# Fitting a helical minibinder to a fish immunoglobulin V-set protein

The target is an immunoglobulin V-set domain-containing protein from the fish group Percomorphaceae.

Target sequence, possibly one domain of the protein: MKTPGVFFSCAILRLFYLAGSLQLTCDKAGITAHIGGEFVLACNYDTNRFRFSKKYWCRGDSSRTCEILADSERIHKTGRSIIVDAGRRGLYVKVTNLQFDDTGAYWVGIDKVYADIMTSVSVVITEGKTTFFLMISLERVHQLVCYHIIPNIYVLH

The binder is a 66-residue miniprotein that meets it with two helices.

Starting sequence: EPDYLAMNQQQRREFIQGRQRAFMRRVQRELSKVMGPEEVEEIMLAIGDVLDDMLHRFMEEMDALQ

Here is the predicted structure of the unmutated complex.
């Protein structure tokens, strides 16, 4: 059984914590984009509390073990991901030169001393129109060669 | 302390947060000896929020001096 004084204090702080649970929001929870393309995710956060906190973009099924791909304090990284903290103007993630294996679960996070604020983002990478037309063209060439040209060569000799 | 004064704002934040995290690990360890995990988590969240707010206010004051 919990002590009454500790329980009351924690209950009040729990209500305050729940009221602040919308401290980080992004314009999209799911992104579908084309291979070779790019996307930008726009987010807002409580700048009165977290303006100086590190923000990050990480990948993984679990928020606790995700791999940091970009953070707001290392702007000159050479990777395909960048996150920019513009304060009241927003928090932006850009990922370029998208590849099929970029499909997966991601997180935008705000660093805290205990229990970071994080929101999940699902990313799906699909074929673009150019890739689609190339695949259709290759299938037509394969059908022509395999089912029309090669058999007719053997028939003629 | 001399290393702190030579730091930029990002380095200062990271330095203070490192000490705050070490303190929080000690607090969690000691609370876990006498409380269940749910009660420990509630206390850790509350203390963490206070420390985050204290650091934010400190960073605001340091930024205003520049």
């Amino acid at each position: 059984m919990k002590t009454p004084g500790v329980f009351f204090s924690c209950a009040i702080l729990r209500l305050f914590y729940l009221a602040g649970s919308l401290q980080l929001t992004c314009d999209k929870a799911g992104i579908t984009a084309h291979i070779g393309g790019e996307f930008v995710l726009a987010c807002n956060y409580d700048t009165n509390r977290f303006r100086f906190s590190k923000k990050y973009w990480c990948r993984g099924d679990s928020s606790r073990t995700c791999e940091i791909l970009a953070d707001s304090e290392r702007i000159h990284k050479t990777g395909r991901s960048i996150i920019v903290d513009a304060g009241r103007r927003g928090l932006y993630v850009k990922v370029t030169n998208l590849q099929f294996d970029d499909t997966g679960a991601y997180w935008v996070g705000i660093d805290k001393v205990y229990a970071d604020i994080m929101t999940s983002v699902s990313v799906v990478i699909t074929e673009g129109k150019t890739t689609f037309f190339l695949m259709i063209s290759l299938e037509r060439v394969h059908q022509l060669v395999c089912y029309h040209i090669i058999p007719n060569i053997y028939v003629l000799h | 302390e001399p290393d702190y004064l030579a730091m930029n704002q990002q380095q200062r934040r990271e330095f203070i947060q490192g000490r705050q995290r070490a303190f929080m690990r000690r607090v969690q360890r000691e609370l876990s000896k006498v409380m269940g995990p749910e009660e420990v988590e509630e206390i850790m969240l509350a203390i963490g929020d206070v420390l985050d707010d204290m650091l934010h206010r400190f960073m605001e004051e340091m930024d205003a001096l520049q």

The site consists mostly of target loops: Arg51 to Lys54, Glu73, and Asp111 to Ala115. Helical stretches add Leu13, Arg14, Tyr17, Asn48 and Arg49, making a patchwork of charged and hydrophobic side chains.

All structures and binding effects here are computed predictions, not measurements. Each variant is compared with the parent sequence, meaning the best design so far, and its swaps carry forward only if it becomes the new parent.

## The Asp111–Tyr114 loop and its surroundings

The first variant, p.Gln17Arg/p.Asp49Ala, is predicted to be harmless but no improvement. Binder Gln17 only grazes the target, whereas arginine forms a salt bridge with target Asp111 and rests against Lys112 and Val113. Meanwhile, binder positions 49 and 52 both lose their bridges to Lys112, so gain and loss may cancel.

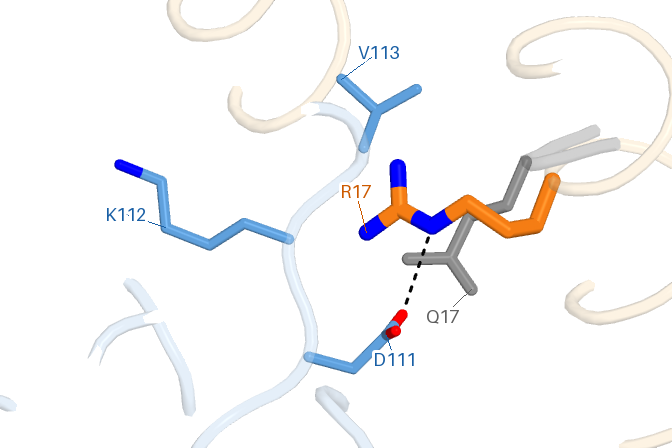
The p.Gln17Arg swap beside target Asp111, Lys112 and Val113, with the old side chain gray, the new one orange and target residues blue. Throughout, dashed lines are the polar contacts of just the one model drawn; some don't hold up in repeat predictions, and the text doesn't count them.

With p.Met24Gly/p.Glu42Asp, predicted binding is weaker. The shorter acid at binder position 42 keeps the salt bridge to target Arg14, but glycine gives up methionine's contact with target Tyr114. That loss, along with glycine's tendency to loosen helices, is the likelier cause, although neither swap is tested alone.

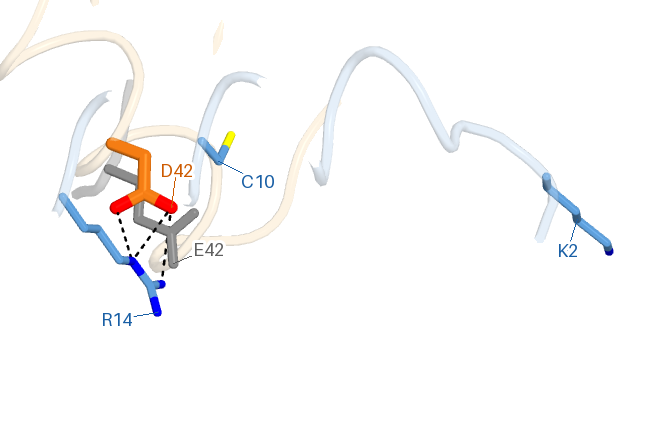
The p.Glu42Asp swap with target Lys2, Cys10 and Arg14.

The swap p.Glu41Tyr leaves predicted binding about the same. Tyrosine lies against target Tyr114 as glutamate does, but without the hydrogen bond, suggesting that this bond is dispensable.

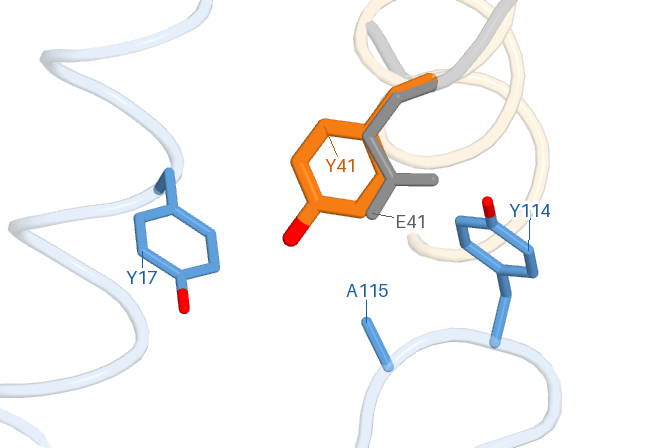
The p.Glu41Tyr swap near target Tyr17, Tyr114 and Ala115.

Next, p.Arg13Trp is predicted to destabilize the complex. Binder Arg13 pairs with target Glu73, hydrogen-bonds to the backbone of Phe52 and leans on Lys54. Tryptophan merely brushes target Phe52 and Ser53; its bulk appears to be a poor substitute for a long, charged side chain.

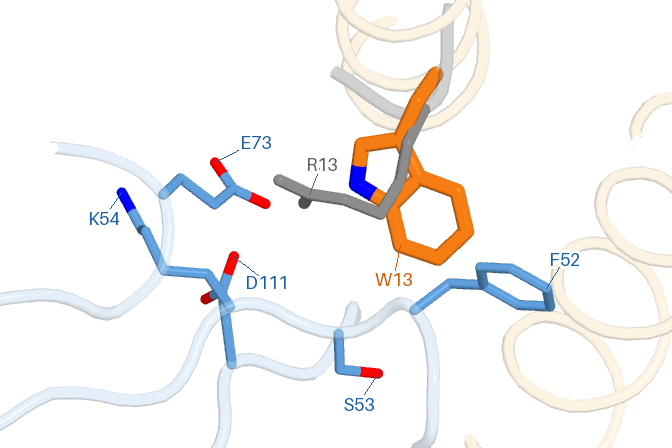
The p.Arg13Trp swap among target Phe52, Ser53, Lys54 and Glu73.

The swap p.Arg21Lys is predicted to be helpful, and this variant becomes the parent sequence. Lysine keeps the bridge to target Asp111 and the contact with Val113, while dropping a hydrogen bond to the Lys112 backbone. Binder Gln20, Met24 and Leu51 now also settle against Val113, perhaps because the slimmer lysine lets both helices close around it.

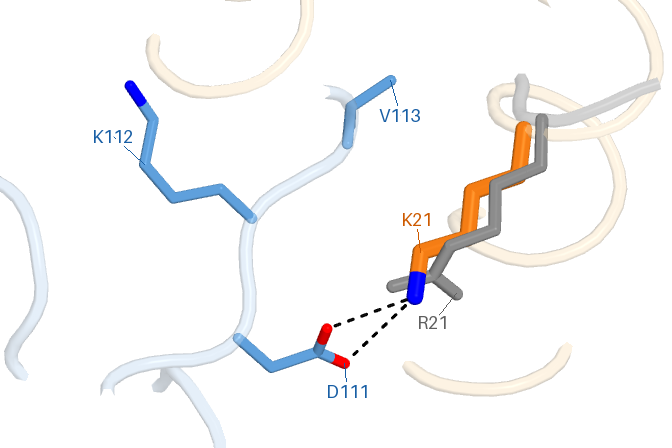
The p.Arg21Lys swap beside target Asp111, Lys112 and Val113.

Predicted binding is weaker for p.Lys21Arg/p.Gln28Glu. Arginine regains its backbone hydrogen bond, but binder Gln20, Met24 and Leu51 lose their hold on target Val113. Binder position 28 only skims target Tyr114 with either residue. The result mirrors the previous variant, though the added negative charge could contribute.

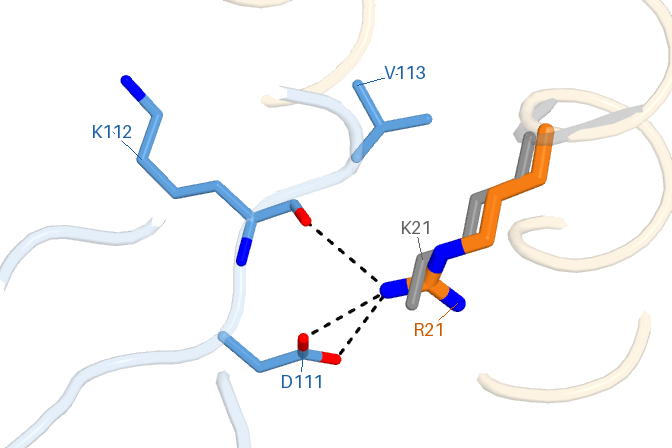
The p.Lys21Arg swap by target Asp111, Lys112 and Val113, with the old binder laid onto the new pose.

## Around target Phe52 and Tyr114

The pair p.Glu30Arg/p.Asp63Glu is predicted to stabilize the complex, and both swaps join the parent sequence. Binder Glu63, one carbon longer than aspartate, stays against target Phe52 and also reaches Arg51 for a salt bridge. That is a plausible source of the gain. Binder position 30 makes no lasting target contact either way, but its charge reversal could act indirectly.

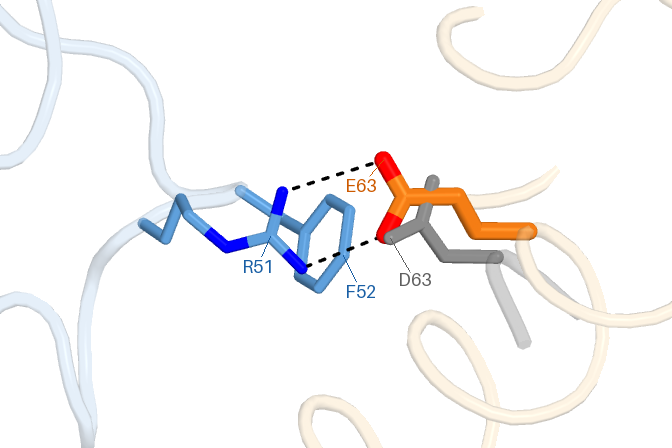
The p.Asp63Glu swap with target Arg51 and Phe52.

For p.Gln20His/p.Glu41Trp, the prediction is essentially unchanged. Histidine takes over glutamine's contact with target Val113, and tryptophan sits against target Tyr114 without a hydrogen bond. Binder Asp52 loses its bridge to target Lys112, and the larger rings bring no net benefit.

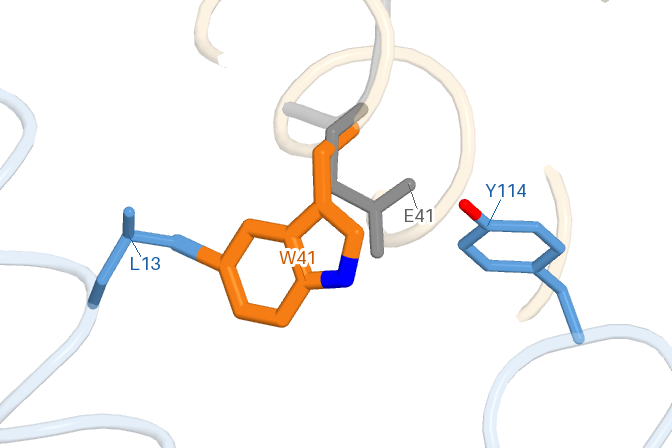
The p.Glu41Trp swap near target Leu13 and Tyr114.

On its own, p.Glu41His is predicted to be harmless, and the parent sequence stays as it is. Histidine reproduces both the hydrogen bond and the packing with target Tyr114, so this position does not seem to need a negative charge.

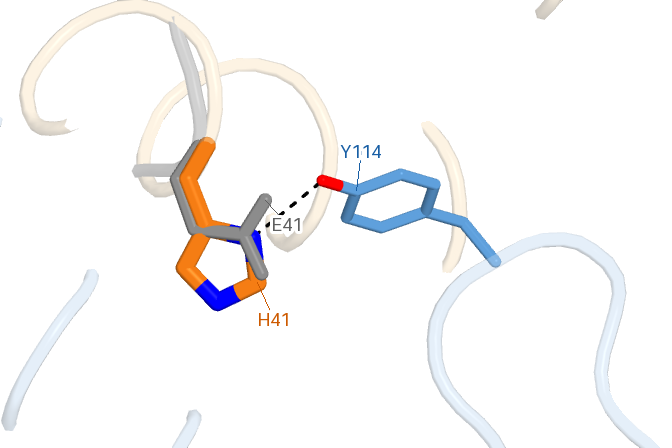
The p.Glu41His swap by target Tyr114, with the old binder overlaid on the new pose.

With p.Glu41His/p.His56Ala, predicted binding is stronger, and both swaps are carried forward. Since His41 alone is neutral, the gain points to Ala56, by itself or in combination. Binder His56 hydrogen-bonds to the backbone of target Asn48 and Arg49 and touches Phe52, while alanine hardly reaches them. Instead, binder Arg57 bonds to the Asn48 backbone, and binder Arg13 lets go of Phe52. The contacts do not readily explain the gain; histidine may simply crowd this spot.

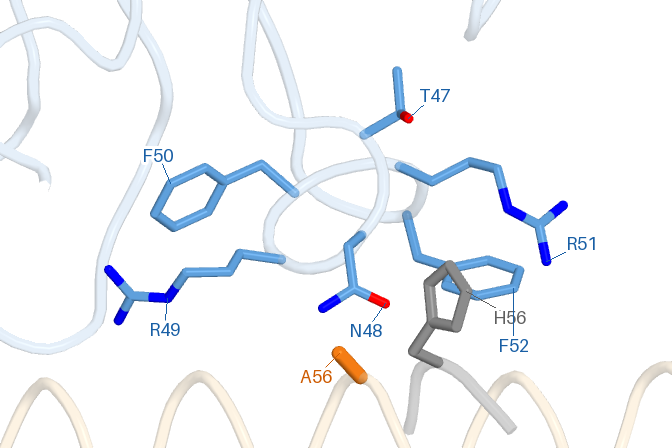
The p.His56Ala swap against target residues Thr47 to Phe52.

## The charged surface from Arg14 to Glu73

The variant p.Ala6Gly/p.Glu42Arg is predicted to be neutral. Binder position 6 lies in a loop with no persistent target contact. Arginine at 42 forfeits the bridge to target Arg14, and binder Leu45 leaves target Tyr17, so this part of the interface probably contributes little.

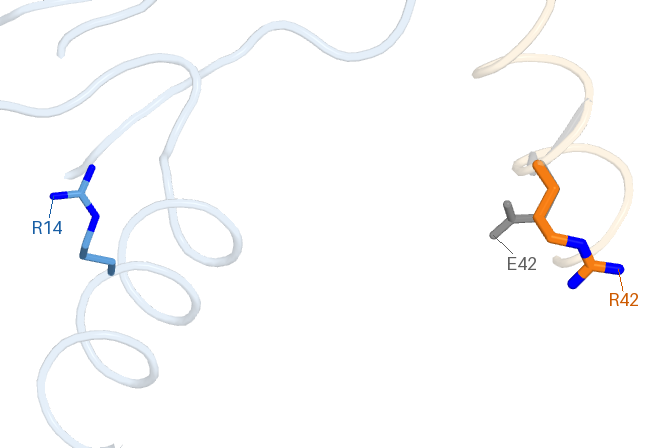
The p.Glu42Arg swap with target Arg14.

The swap p.Asp53Leu is predicted to be harmful. Binder Asp53 forms a salt bridge with target Arg49, which leucine only grazes, and binder Asp49 loses its own bridge to that arginine. The target's positive charge here seems to need an acidic partner.

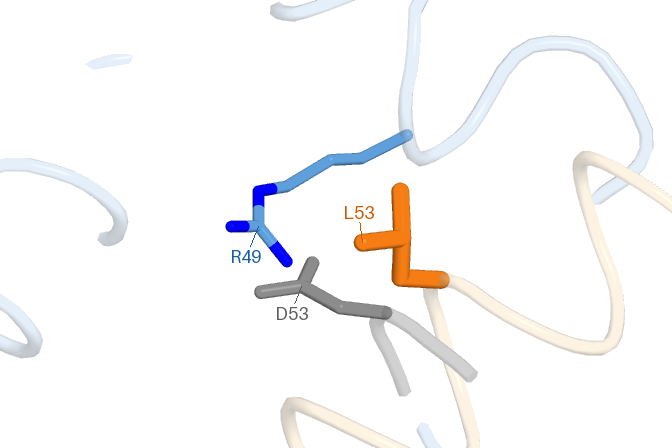
The p.Asp53Leu swap with target Arg49.

Predicted binding holds steady with p.Gln10Arg/p.Asp49Gly. Binder Arg10 lies against target Glu73 as glutamine does, without forming a salt bridge. Glycine abandons the bridges to target Arg49 and Lys112. Binder Asp53 and Asp52 still pair with those residues, which may make the acid at 49 redundant.

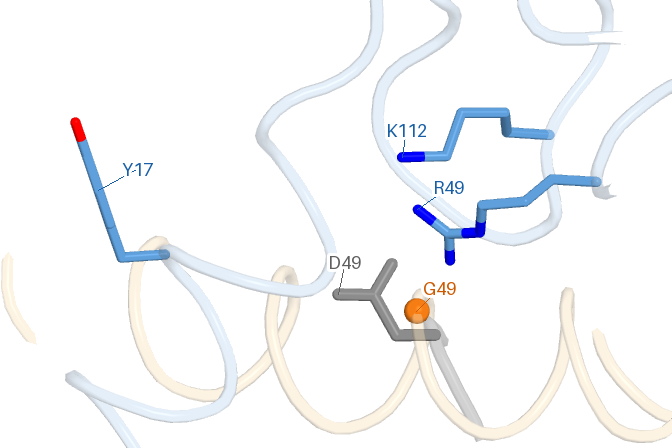
The p.Asp49Gly swap near target Tyr17, Arg49 and Lys112.

With p.Arg13Ile, predicted binding is much weaker. Isoleucine touches target Phe52 but cannot replace the bridge to Glu73. Farther off, binder Asp53 loses its bridge to target Arg49, and binder Leu45 parts from target Tyr17. Together with the tryptophan result, this suggests that position 13 needs reach and positive charge.

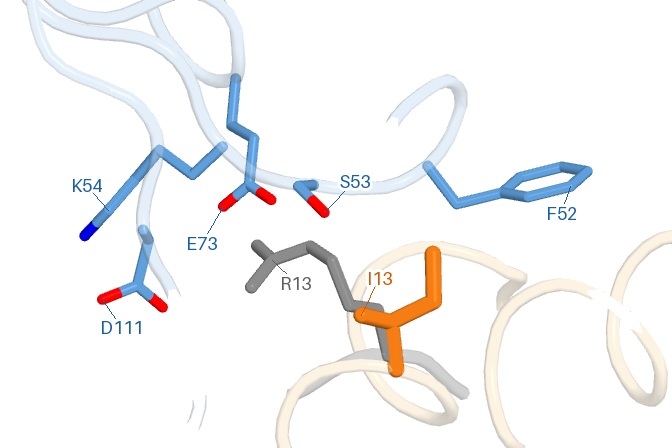
The p.Arg13Ile swap among target Phe52, Ser53, Lys54 and Glu73.

## Target Lys112, Val113 and the rim

The swap p.Asp52Phe is predicted to destabilize the complex severely. Binder Asp52 both pairs with target Lys112 and accepts a hydrogen bond from the Val113 backbone. The new ring touches target Arg49, Phe50, Lys112 and Val113 but can make neither polar interaction. Broader contact apparently cannot repay the cost of leaving those groups without their partner.

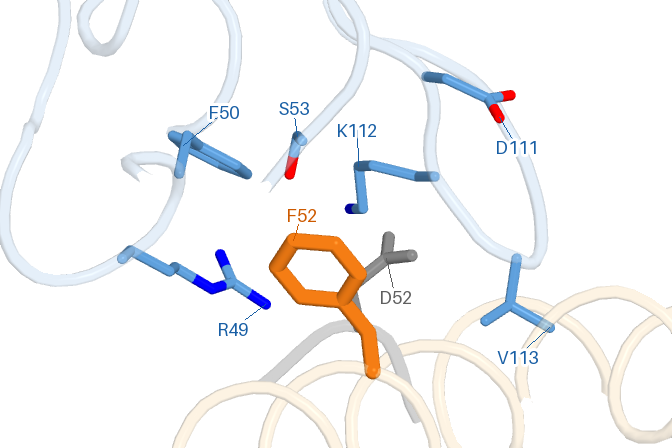
The p.Asp52Phe swap among target Arg49, Phe50, Lys112 and Val113.

The pair p.Glu39Leu/p.Glu63Asp is predicted to be harmful. Aspartate still meets target Phe52 but loses the bridge to Arg51, while binder position 39 has no regular contact before or after. This again suggests that length matters at 63, although that position never changes alone.

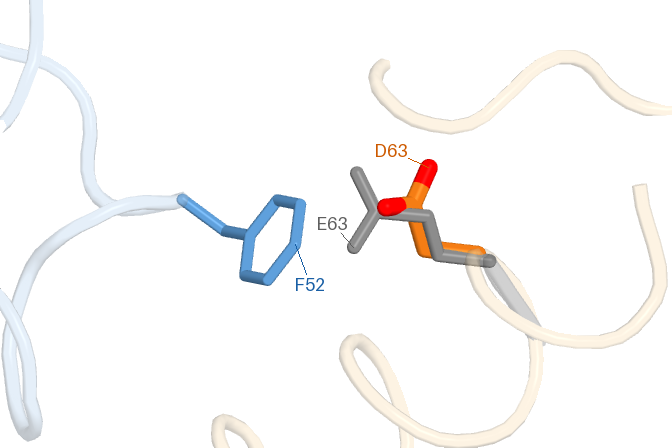
The p.Glu63Asp swap by target Phe52, with the old binder superimposed on the new pose.

Predicted binding is far weaker for p.Gln17Glu/p.Gln20Ile. Glutamate puts a negative charge close to target Asp111, where glutamine made only glancing contact. Isoleucine keeps position 20 against target Val113, but binder Met24 and Leu51 lose that residue, and binder Asp52 loses its bridge to target Lys112. Charge repulsion is a likely cause, though the branched isoleucine may share the blame.

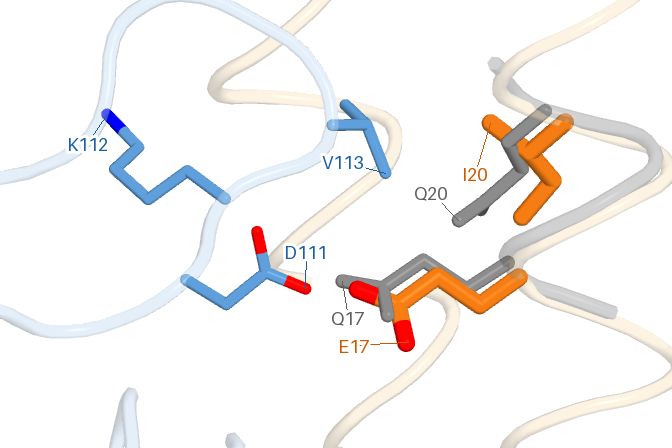
The p.Gln17Glu/p.Gln20Ile swaps beside target Asp111, Lys112 and Val113.

The swap p.Met35Glu is predicted to destabilize the complex. Met35, in a binder loop, only brushes target Lys2, and glutamate makes no sustained contact. The interface offers little explanation; methionine may help support the binder's own fold.

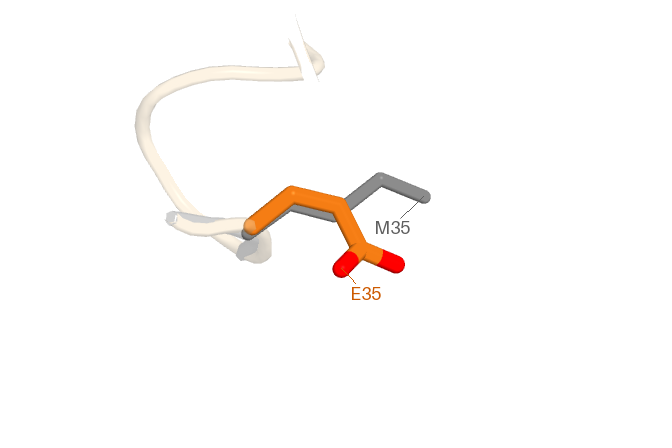
The p.Met35Glu swap, with the old binder laid onto the new pose and no target residue close enough to draw.

## The interface as a whole

The best design in the series carries p.Arg21Lys/p.Glu30Arg/p.Glu41His/p.His56Ala/p.Asp63Glu. Its predicted binding is much stronger than that of the starting design, and its interface is modelled with confidence.

Final sequence: EPDYLAMNQQQRREFIQGRQKAFMRRVQRRLSKVMGPEEVHEIMLAIGDVLDDMLARFMEEMEALQ

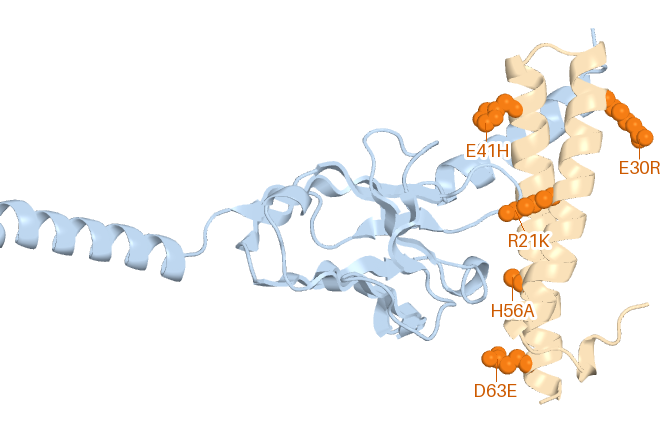
The whole final complex, with the target pale blue, the binder pale orange and side chains that differ from the start as orange spheres.

The predictions favor a binder with well-placed charges: Arg13 facing target Glu73, Asp52 facing target Lys112 and the Val113 backbone, and Asp53 facing target Arg49. They prefer lysine over arginine at binder position 21, opposite target Asp111, and probably glutamate over aspartate at 63, opposite target Arg51.

Alongside those pairs, they favor binder Gln20, Met24 and Leu51 gathered around target Val113, with Met24 also against Tyr114, and a small side chain at binder position 56. Binder position 41 accepts several aromatic residues, and the acids at 42 and 49 appear optional.

The predictions argue against hydrophobic replacements at binder positions 13, 52 and 53, and against glutamate at 35. With less certainty, they also disfavor glycine at 24 and an acid at 17, next to target Asp111.